The surface this binder covers is a patch of strands and loops rich in aromatic and acidic side chains, edged by a short helical stretch. It belongs to the target, a blue (type 1) copper domain-containing protein from an unclassified member of the Flavobacteriales. The binder is a nanobody. Nothing here was measured in a laboratory: every structure and every effect on binding is a model's prediction.

Target sequence: MKRLLLLFIPLMFFFSCEKEKSNSEEEVSSTITHTIFAGNFYYDPPSITINQGEEIRWINDGGLHDVNGEINSLTNMPFDNPETFNSPSTSIVGDEIYRHTFNAPGFYNYDCSVGGHALNGMTATITVVAVD

Starting binder sequence: EVQLVESGGGLVQTGDSLRLSCAASGSISGIKVMAWFRQAPGKQRELVARVFRSGTIEYADFAKVRFTISRDTAKQTVYLQMSSLRPEDTAVYYCAVMSSSDPYWGQGTQVTVSS

Residues are numbered sequentially along each chain, not by an antibody scheme.

In the starting model, the binder's CDR1 residues K32 and V33 rest against the target's Y42, and K32 also forms a salt bridge with the target's D61. In CDR2, R50 hydrogen-bonds to the target backbone at G121 and T123, F52 lies against D44 and P46, and E58 touches P46. In CDR3, M98 meets N40 and P103 meets F41. Framework residues F37, Q44 and R45 reach the target's L119 and N120.

Each variant below is compared with the parent, the best design so far, and replaces it only if it is predicted to be better.

## K32S

Q: K32 sits in CDR1. What happens when this long, positively charged side chain becomes a short, neutral serine?

A: The variant underperforms the parent in silico by a wide margin. K32 rests against the target's Y42 and pairs with the acidic D61; with S32, the model finds no placement it trusts. A likely reason is that serine has no charge to offer the aspartate.

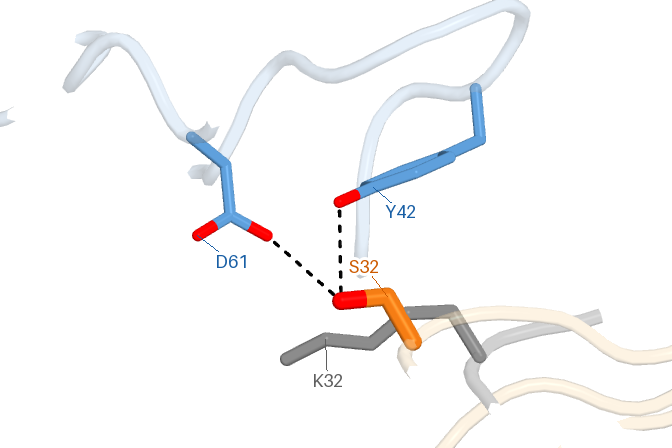
Close-up of K32S near the target's Y42 and D61, with the old side chain in gray, the new one in orange and the target's residues in blue. The close-ups each come from a single predicted structure, whose polar contacts are dashed; the text follows the consensus of the predictions, so the two can differ.

## S100A and P103L

Q: Two CDR3 positions change together: S100 loses its hydroxyl, and P103 becomes a leucine. How does the pair compare with the parent?

A: Predicted affinity stays about level, so the parent stands. S100 had only slight contact with the target's D61 and G62; A100 rests against D61 and shares a backbone-to-backbone hydrogen bond with N40. The backbone of S101 also bonds to N40. L103 keeps P103's contact with F41 and adds N120. The contacts don't explain why these additions bring no predicted gain.

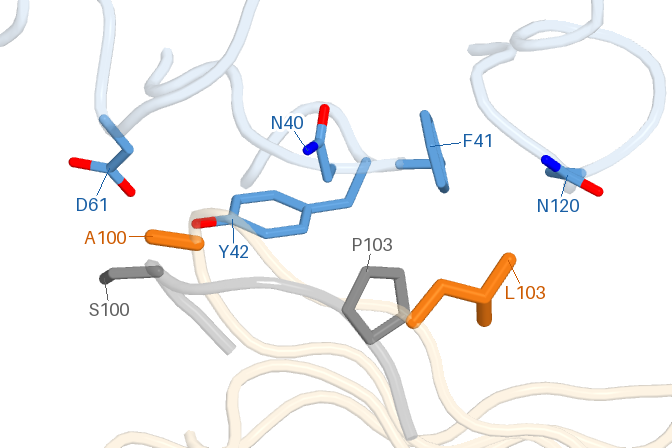
Close-up of S100A and P103L near the target's N40, F41, Y42, D61 and N120.

## V33R

Q: V33 is a compact, nonpolar CDR1 residue. What if it becomes a long, charged arginine?

A: The variant is far less likely to bind, by the model. V33 lies against the target's Y42, and no reliable placement survives with R33. Arginine's bulk and charge probably suit the valine's small, nonpolar place poorly.

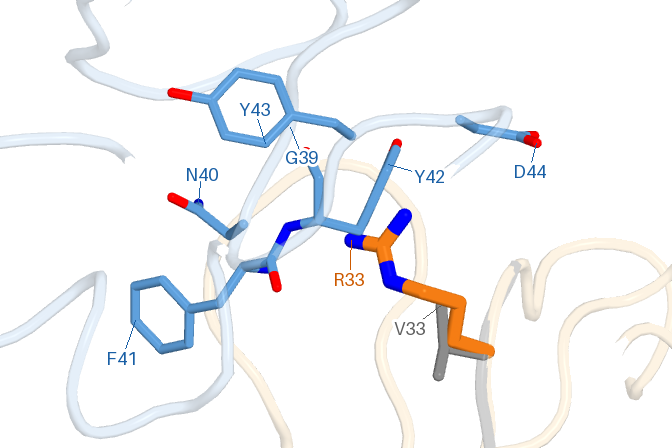
Close-up of V33R, laid onto the earlier design's pose, near the target's G39, N40, F41, Y42, Y43 and D44.

## F52L and S99Y

Q: In CDR2, F52 gives up its aromatic ring for leucine, while in CDR3 the small S99 becomes a tyrosine. What does the combination do?

A: Predicted affinity falls sharply. F52 rests against the target's D44 and P46, while S99 has only glancing contact with N40 and Y42. With both substitutions in place, the model cannot settle the interface. Losing one ring or adding another could each be to blame, and this variant cannot separate them.

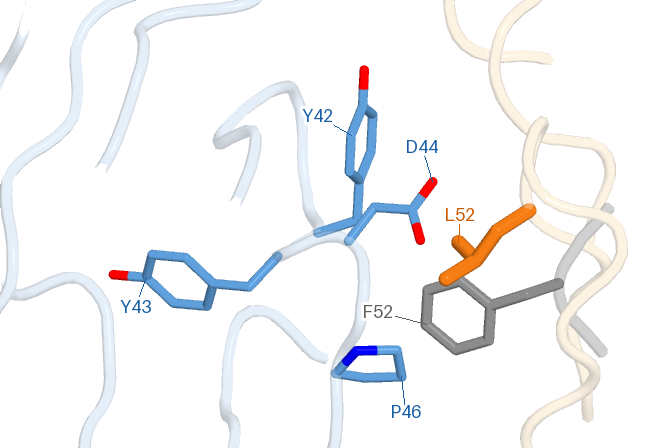
Close-up of F52L near the target's Y42, Y43, D44 and P46.

## R50L

Q: R50, in CDR2, becomes leucine, which is nonpolar and uncharged. How does the variant fare?

A: The predicted effect is strongly negative. R50's side chain hydrogen-bonds to the target's backbone at G121 and T123, and the model holds no dependable pose once L50 replaces it. The simplest inference is that leucine's side chain cannot form hydrogen bonds.

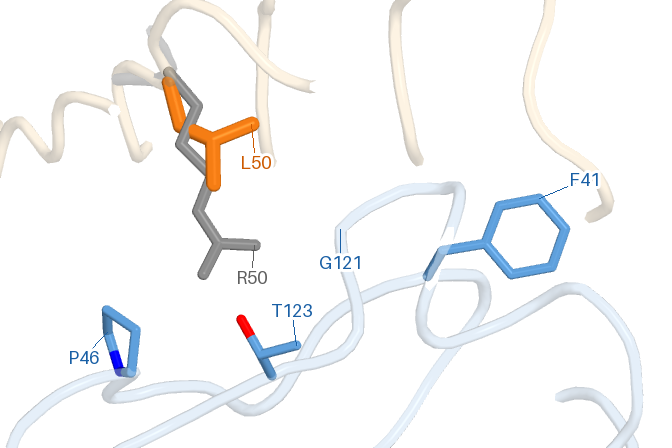
Close-up of R50L, laid onto the earlier design's pose, near the target's F41, P46, G121 and T123.

## E58L

Q: E58, also in CDR2, trades its negative charge for a nonpolar leucine. Does the model register a difference?

A: Hardly any: the variant performs about as well as the parent in silico, and the parent is kept. Both E58 and L58 rest against the target's P46, a nonpolar residue that probably accommodates leucine easily. Elsewhere, the S101 backbone gains a hydrogen bond to N40, while R50 loses its bond to the backbone of T123.

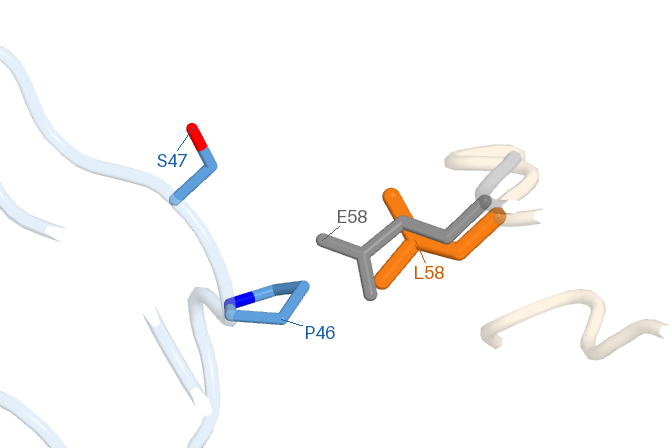
Close-up of E58L near the target's P46 and S47.

## F52N

Q: Here F52 changes alone, to asparagine, which is smaller, polar and not aromatic. What is the result?

A: Predicted affinity decreases by a large amount. F52's contacts with the target's D44 and P46 give way to a model with no convincing pose. Asparagine probably lacks the nonpolar surface to replace the phenylalanine ring.

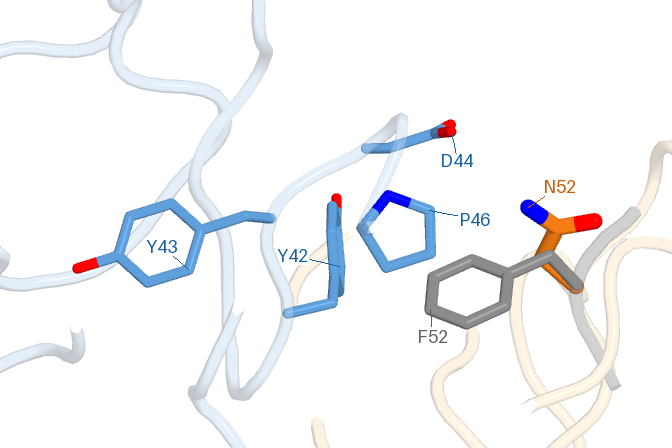
Close-up of F52N, laid onto the earlier design's pose, near the target's Y42, Y43, D44 and P46.

## F52Y and P103N

Q: F52 now keeps its ring but gains a hydroxyl as tyrosine, and P103 in CDR3 becomes asparagine. Where does this pair land?

A: It lands level with the parent, by the model, so neither substitution is carried forward. Y52 keeps the target's D44 and P46, adds Y42, and hydrogen-bonds to the backbone of Y43. N103 still touches F41 and now also contacts and hydrogen-bonds to N40. M98 gains F41, while R50 exchanges its bond to the T123 backbone for one to the F41 backbone. Keeping an aromatic ring at position 52 may be why the interface holds.

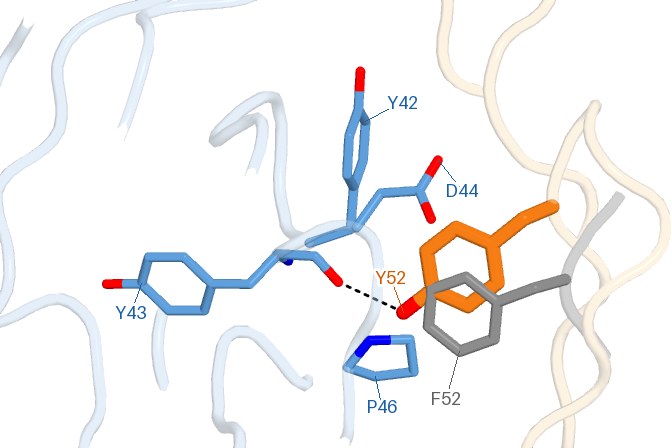
Close-up of F52Y near the target's Y42, Y43, D44 and P46.

## S100I and S101N

Q: Two neighboring CDR3 serines change at once, S100 to a larger, nonpolar isoleucine and S101 to asparagine. What does the model make of them?

A: The variant outperforms the parent in silico by a wide margin, and I100 and N101 both join the parent. I100 rests against the target's D61, which S100 had only grazed, while N101 makes no lasting contact. K32 and R53 gain salt bridges with D44, and R50 adds a hydrogen bond to T123. Meanwhile V33 loses Y42, E58 loses P46 and M98 loses N40. The new charge pairing may help, but the two substitutions' shares cannot be separated.

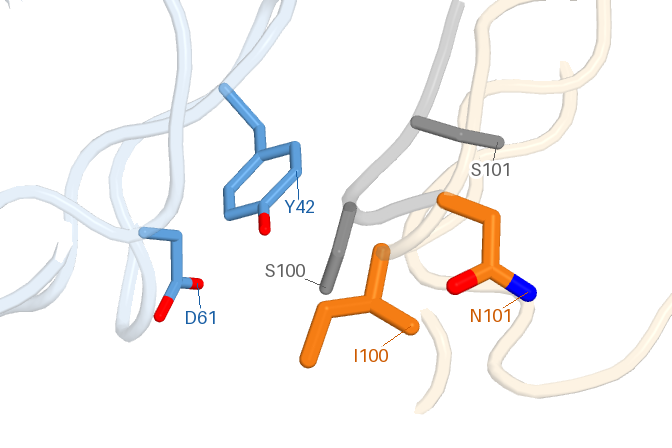
Close-up of S100I and S101N near the target's Y42 and D61.

## M98F

Q: In the new parent, the flexible CDR3 residue M98 becomes a rigid, aromatic phenylalanine. Is there a shift?

A: There is no clear one; predicted affinity is about the same, and M98 stays. M98 touches the target's F41, and F98 touches both F41 and N40. Both side chains are large and nonpolar, which may be enough here.

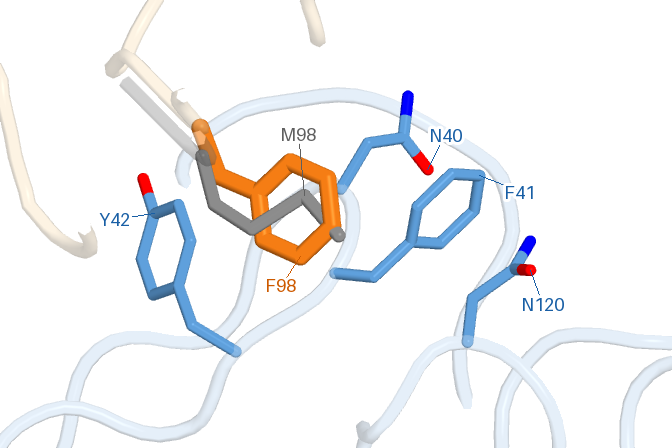
Close-up of M98F near the target's N40, F41, Y42 and N120.

## V33G and F52Y

Q: V33 in CDR1 is cut back to glycine, and F52 in CDR2 becomes tyrosine again. How does the pair rank against the parent?

A: It is much less likely to bind, by the model. V33 has slight contact with the target's Y42 and F52 lies against P46, but the variant yields no pose the model can stand behind. F52Y was tolerated earlier in a different pairing, so suspicion leans toward glycine's missing side chain, without proof.

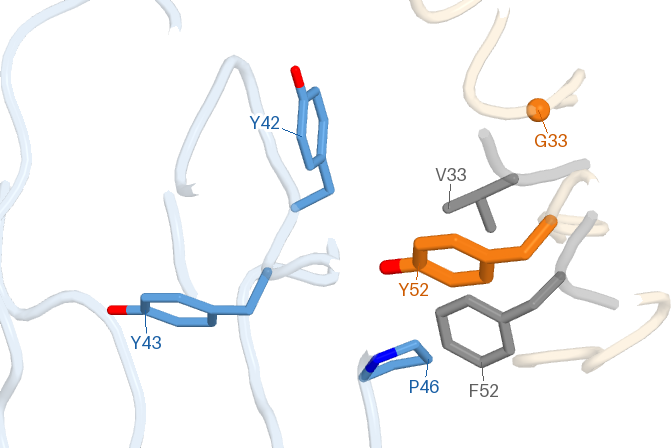
Close-up of V33G and F52Y near the target's Y42, Y43 and P46.

## R50P and I100M

Q: R50 becomes proline, and the recently added I100 becomes methionine. What follows?

A: Predicted affinity drops steeply. R50 hydrogen-bonds to the backbone of the target's G121 and T123 and to T123's side chain, while I100 rests against D61; the variant has no well-defined interface. Proline's side chain cannot form those bonds, a probable cause, though I100M's share remains unknown.

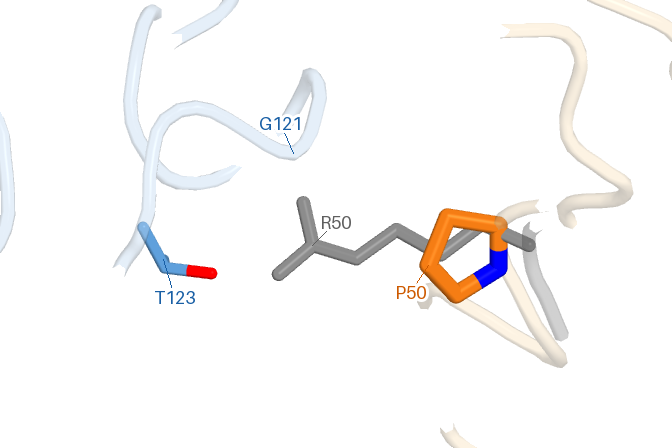
Close-up of R50P, laid onto the earlier design's pose, near the target's G121 and T123.

## K32F and F52W

Q: K32 swaps its charge for an aromatic ring, while F52 takes on the larger ring of tryptophan. Does the pair suit the site?

A: Not according to the model, which gives a strongly negative predicted effect. K32 touches the target's Y42 and forms a salt bridge with D44, and F52 rests against P46. Neither replacement keeps a trustworthy position. F32 cannot pair with an acid, a plausible reason, but F52W may contribute too.

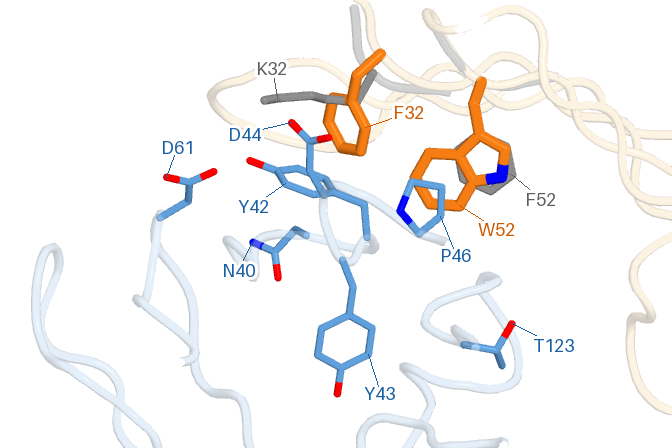
Close-up of K32F and F52W, laid onto the earlier design's pose, near the target's N40, Y42, Y43, D44, P46, D61 and T123.

## R53S

Q: R53 in CDR2 is long and positively charged. What if it becomes a small, neutral serine?

A: Predicted affinity rises, a plain gain though not a large one, and S53 joins I100 and N101 in the parent. R53's salt bridge with the target's D44 disappears, and S53 makes no lasting contact of its own. Yet V33 regains Y42, F52 regains D44 and E58 regains P46, while R50 loses its bond to T123's side chain. Perhaps the smaller residue lets its neighbors sit closer.

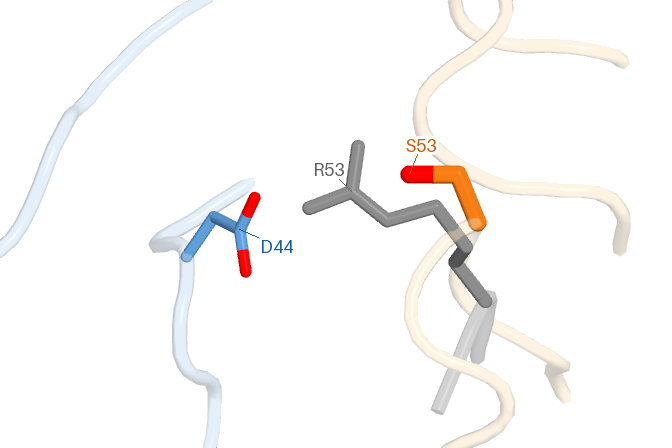
Close-up of R53S near the target's D44.

## R50S and P103L

Q: R50 becomes serine, which is polar but short, alongside P103L. Can the pair match the parent?

A: It underperforms by a wide margin in silico. R50's bonds to the target's backbone at G121 and T123 vanish, and S50 finds no stable partner. L103 still meets F41, but the binder shifts, and I100 loses D61 while W105 loses N120. Serine is probably too short to replace arginine, although the pairing leaves some doubt.

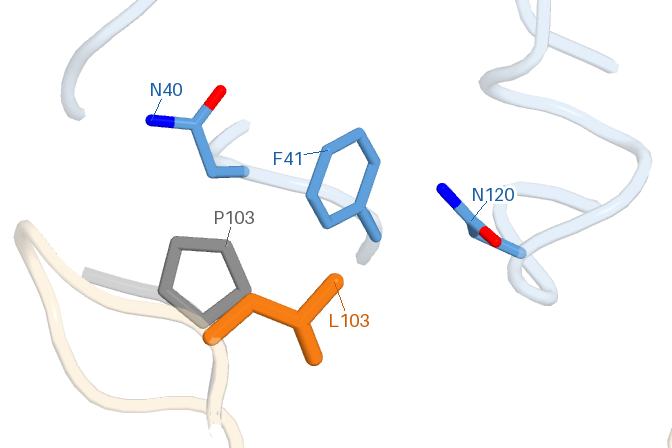
Close-up of P103L near the target's N40, F41 and N120.

## S99Y

Q: S99Y returns, this time alone. What does the large aromatic side chain do in CDR3?

A: The variant is far less likely to bind, by the model. S99 only skims the target's N40 and Y42, and Y99 does little more than graze N40. Around it, K32 loses its salt bridge with D61, I100 loses D61 and W105 loses N120. Tyrosine's bulk may disturb the fit of its neighbors.

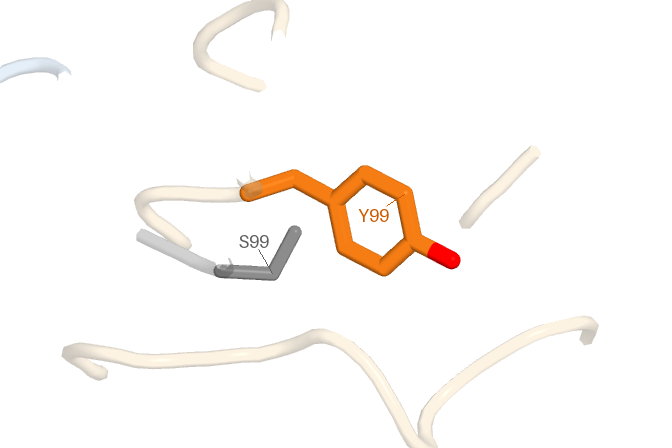
Close-up of S99Y, with no target residue close enough to be drawn.

## P103S

Q: P103 now changes alone, to a small, polar serine. Is proline needed here?

A: Seemingly not: predicted affinity is essentially unchanged, and the parent stays. Both P103 and S103 rest against the target's F41. K32 loses its salt bridge with D61, and the contacts don't show why that costs so little here.

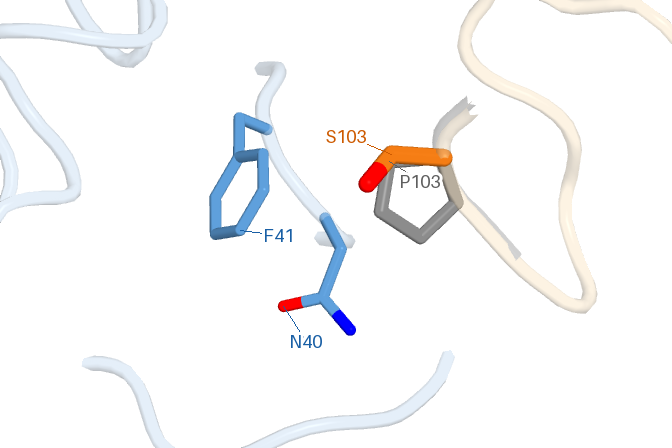
Close-up of P103S near the target's N40 and F41.

## R50S and F52R

Q: Two CDR2 residues change together, R50 to serine and F52 to arginine. How does moving the positive charge along the loop turn out?

A: Predicted affinity falls by a large amount. The parent's R50 bonds to the backbone of the target's G121 and T123, and F52 rests against D44 and P46; the variant gives no interface the model can support. Arginine at 52 brings charge but no aromatic ring, a possible cause that R50S keeps from being isolated.

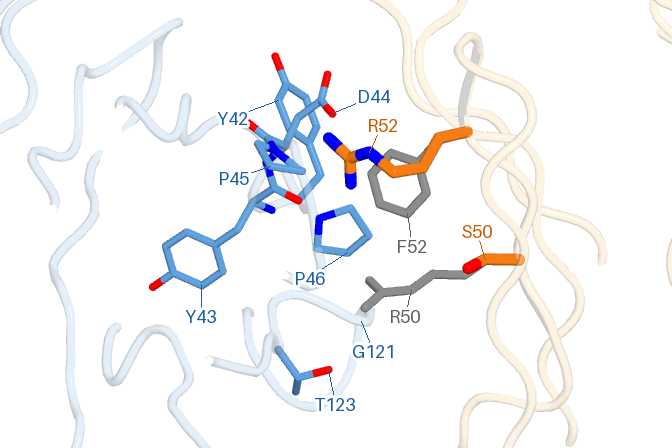
Close-up of R50S and F52R, laid onto the earlier design's pose, near the target's Y42, Y43, D44, P45, P46, G121 and T123.

## The best design and what the target wants

The best design carries S100I, S101N and R53S, and its predicted affinity is far higher than that of the starting binder.

Final binder sequence: EVQLVESGGGLVQTGDSLRLSCAASGSISGIKVMAWFRQAPGKQRELVARVFSSGTIEYADFAKVRFTISRDTAKQTVYLQMSSLRPEDTAVYYCAVMSINDPYWGQGTQVTVSS

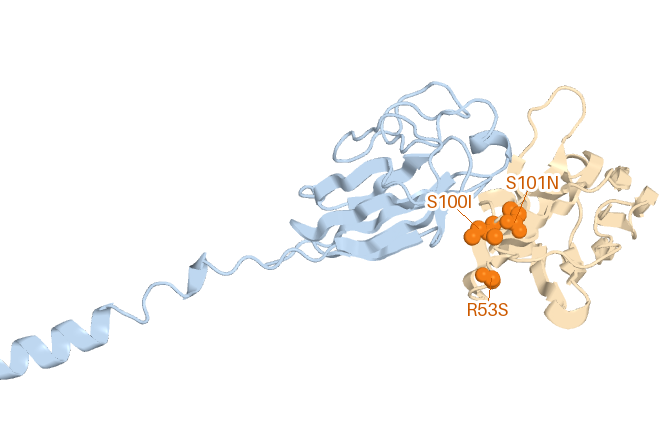
The whole final complex, with the target in pale blue, the binder in pale orange and the side chains that differ from the start as orange spheres.

For this target, the predictions favor a positive charge at position 32, facing the acidic D44 and D61 and resting on Y42. They favor arginine at 50, where its side chain reaches the backbone of G121 and T123. Leucine alone fares far worse there, and proline and serine do so in combinations.

Position 33 favors a compact, nonpolar side chain against Y42. Arginine is strongly disfavored, and glycine looks poor, though it was tried only beside F52Y. Position 52 favors phenylalanine against D44 and P46. Tyrosine holds level in one pairing, asparagine alone does badly, and the poor showings of leucine, tryptophan and arginine all came with a second substitution.

In CDR3, the predictions favor keeping position 99 small. Isoleucine at 100 with asparagine at 101 brings a large predicted gain, but only as a pair. Position 98 accepts methionine or phenylalanine. Position 103 is forgiving: serine alone matches proline, as do leucine and asparagine in some pairings.

In CDR2, position 58 accepts glutamate or leucine against P46, and position 53 favors a small serine over arginine. That last result carries a wider caution: an added salt bridge is not always a predicted gain, and the contacts of neighboring residues deserve equal attention.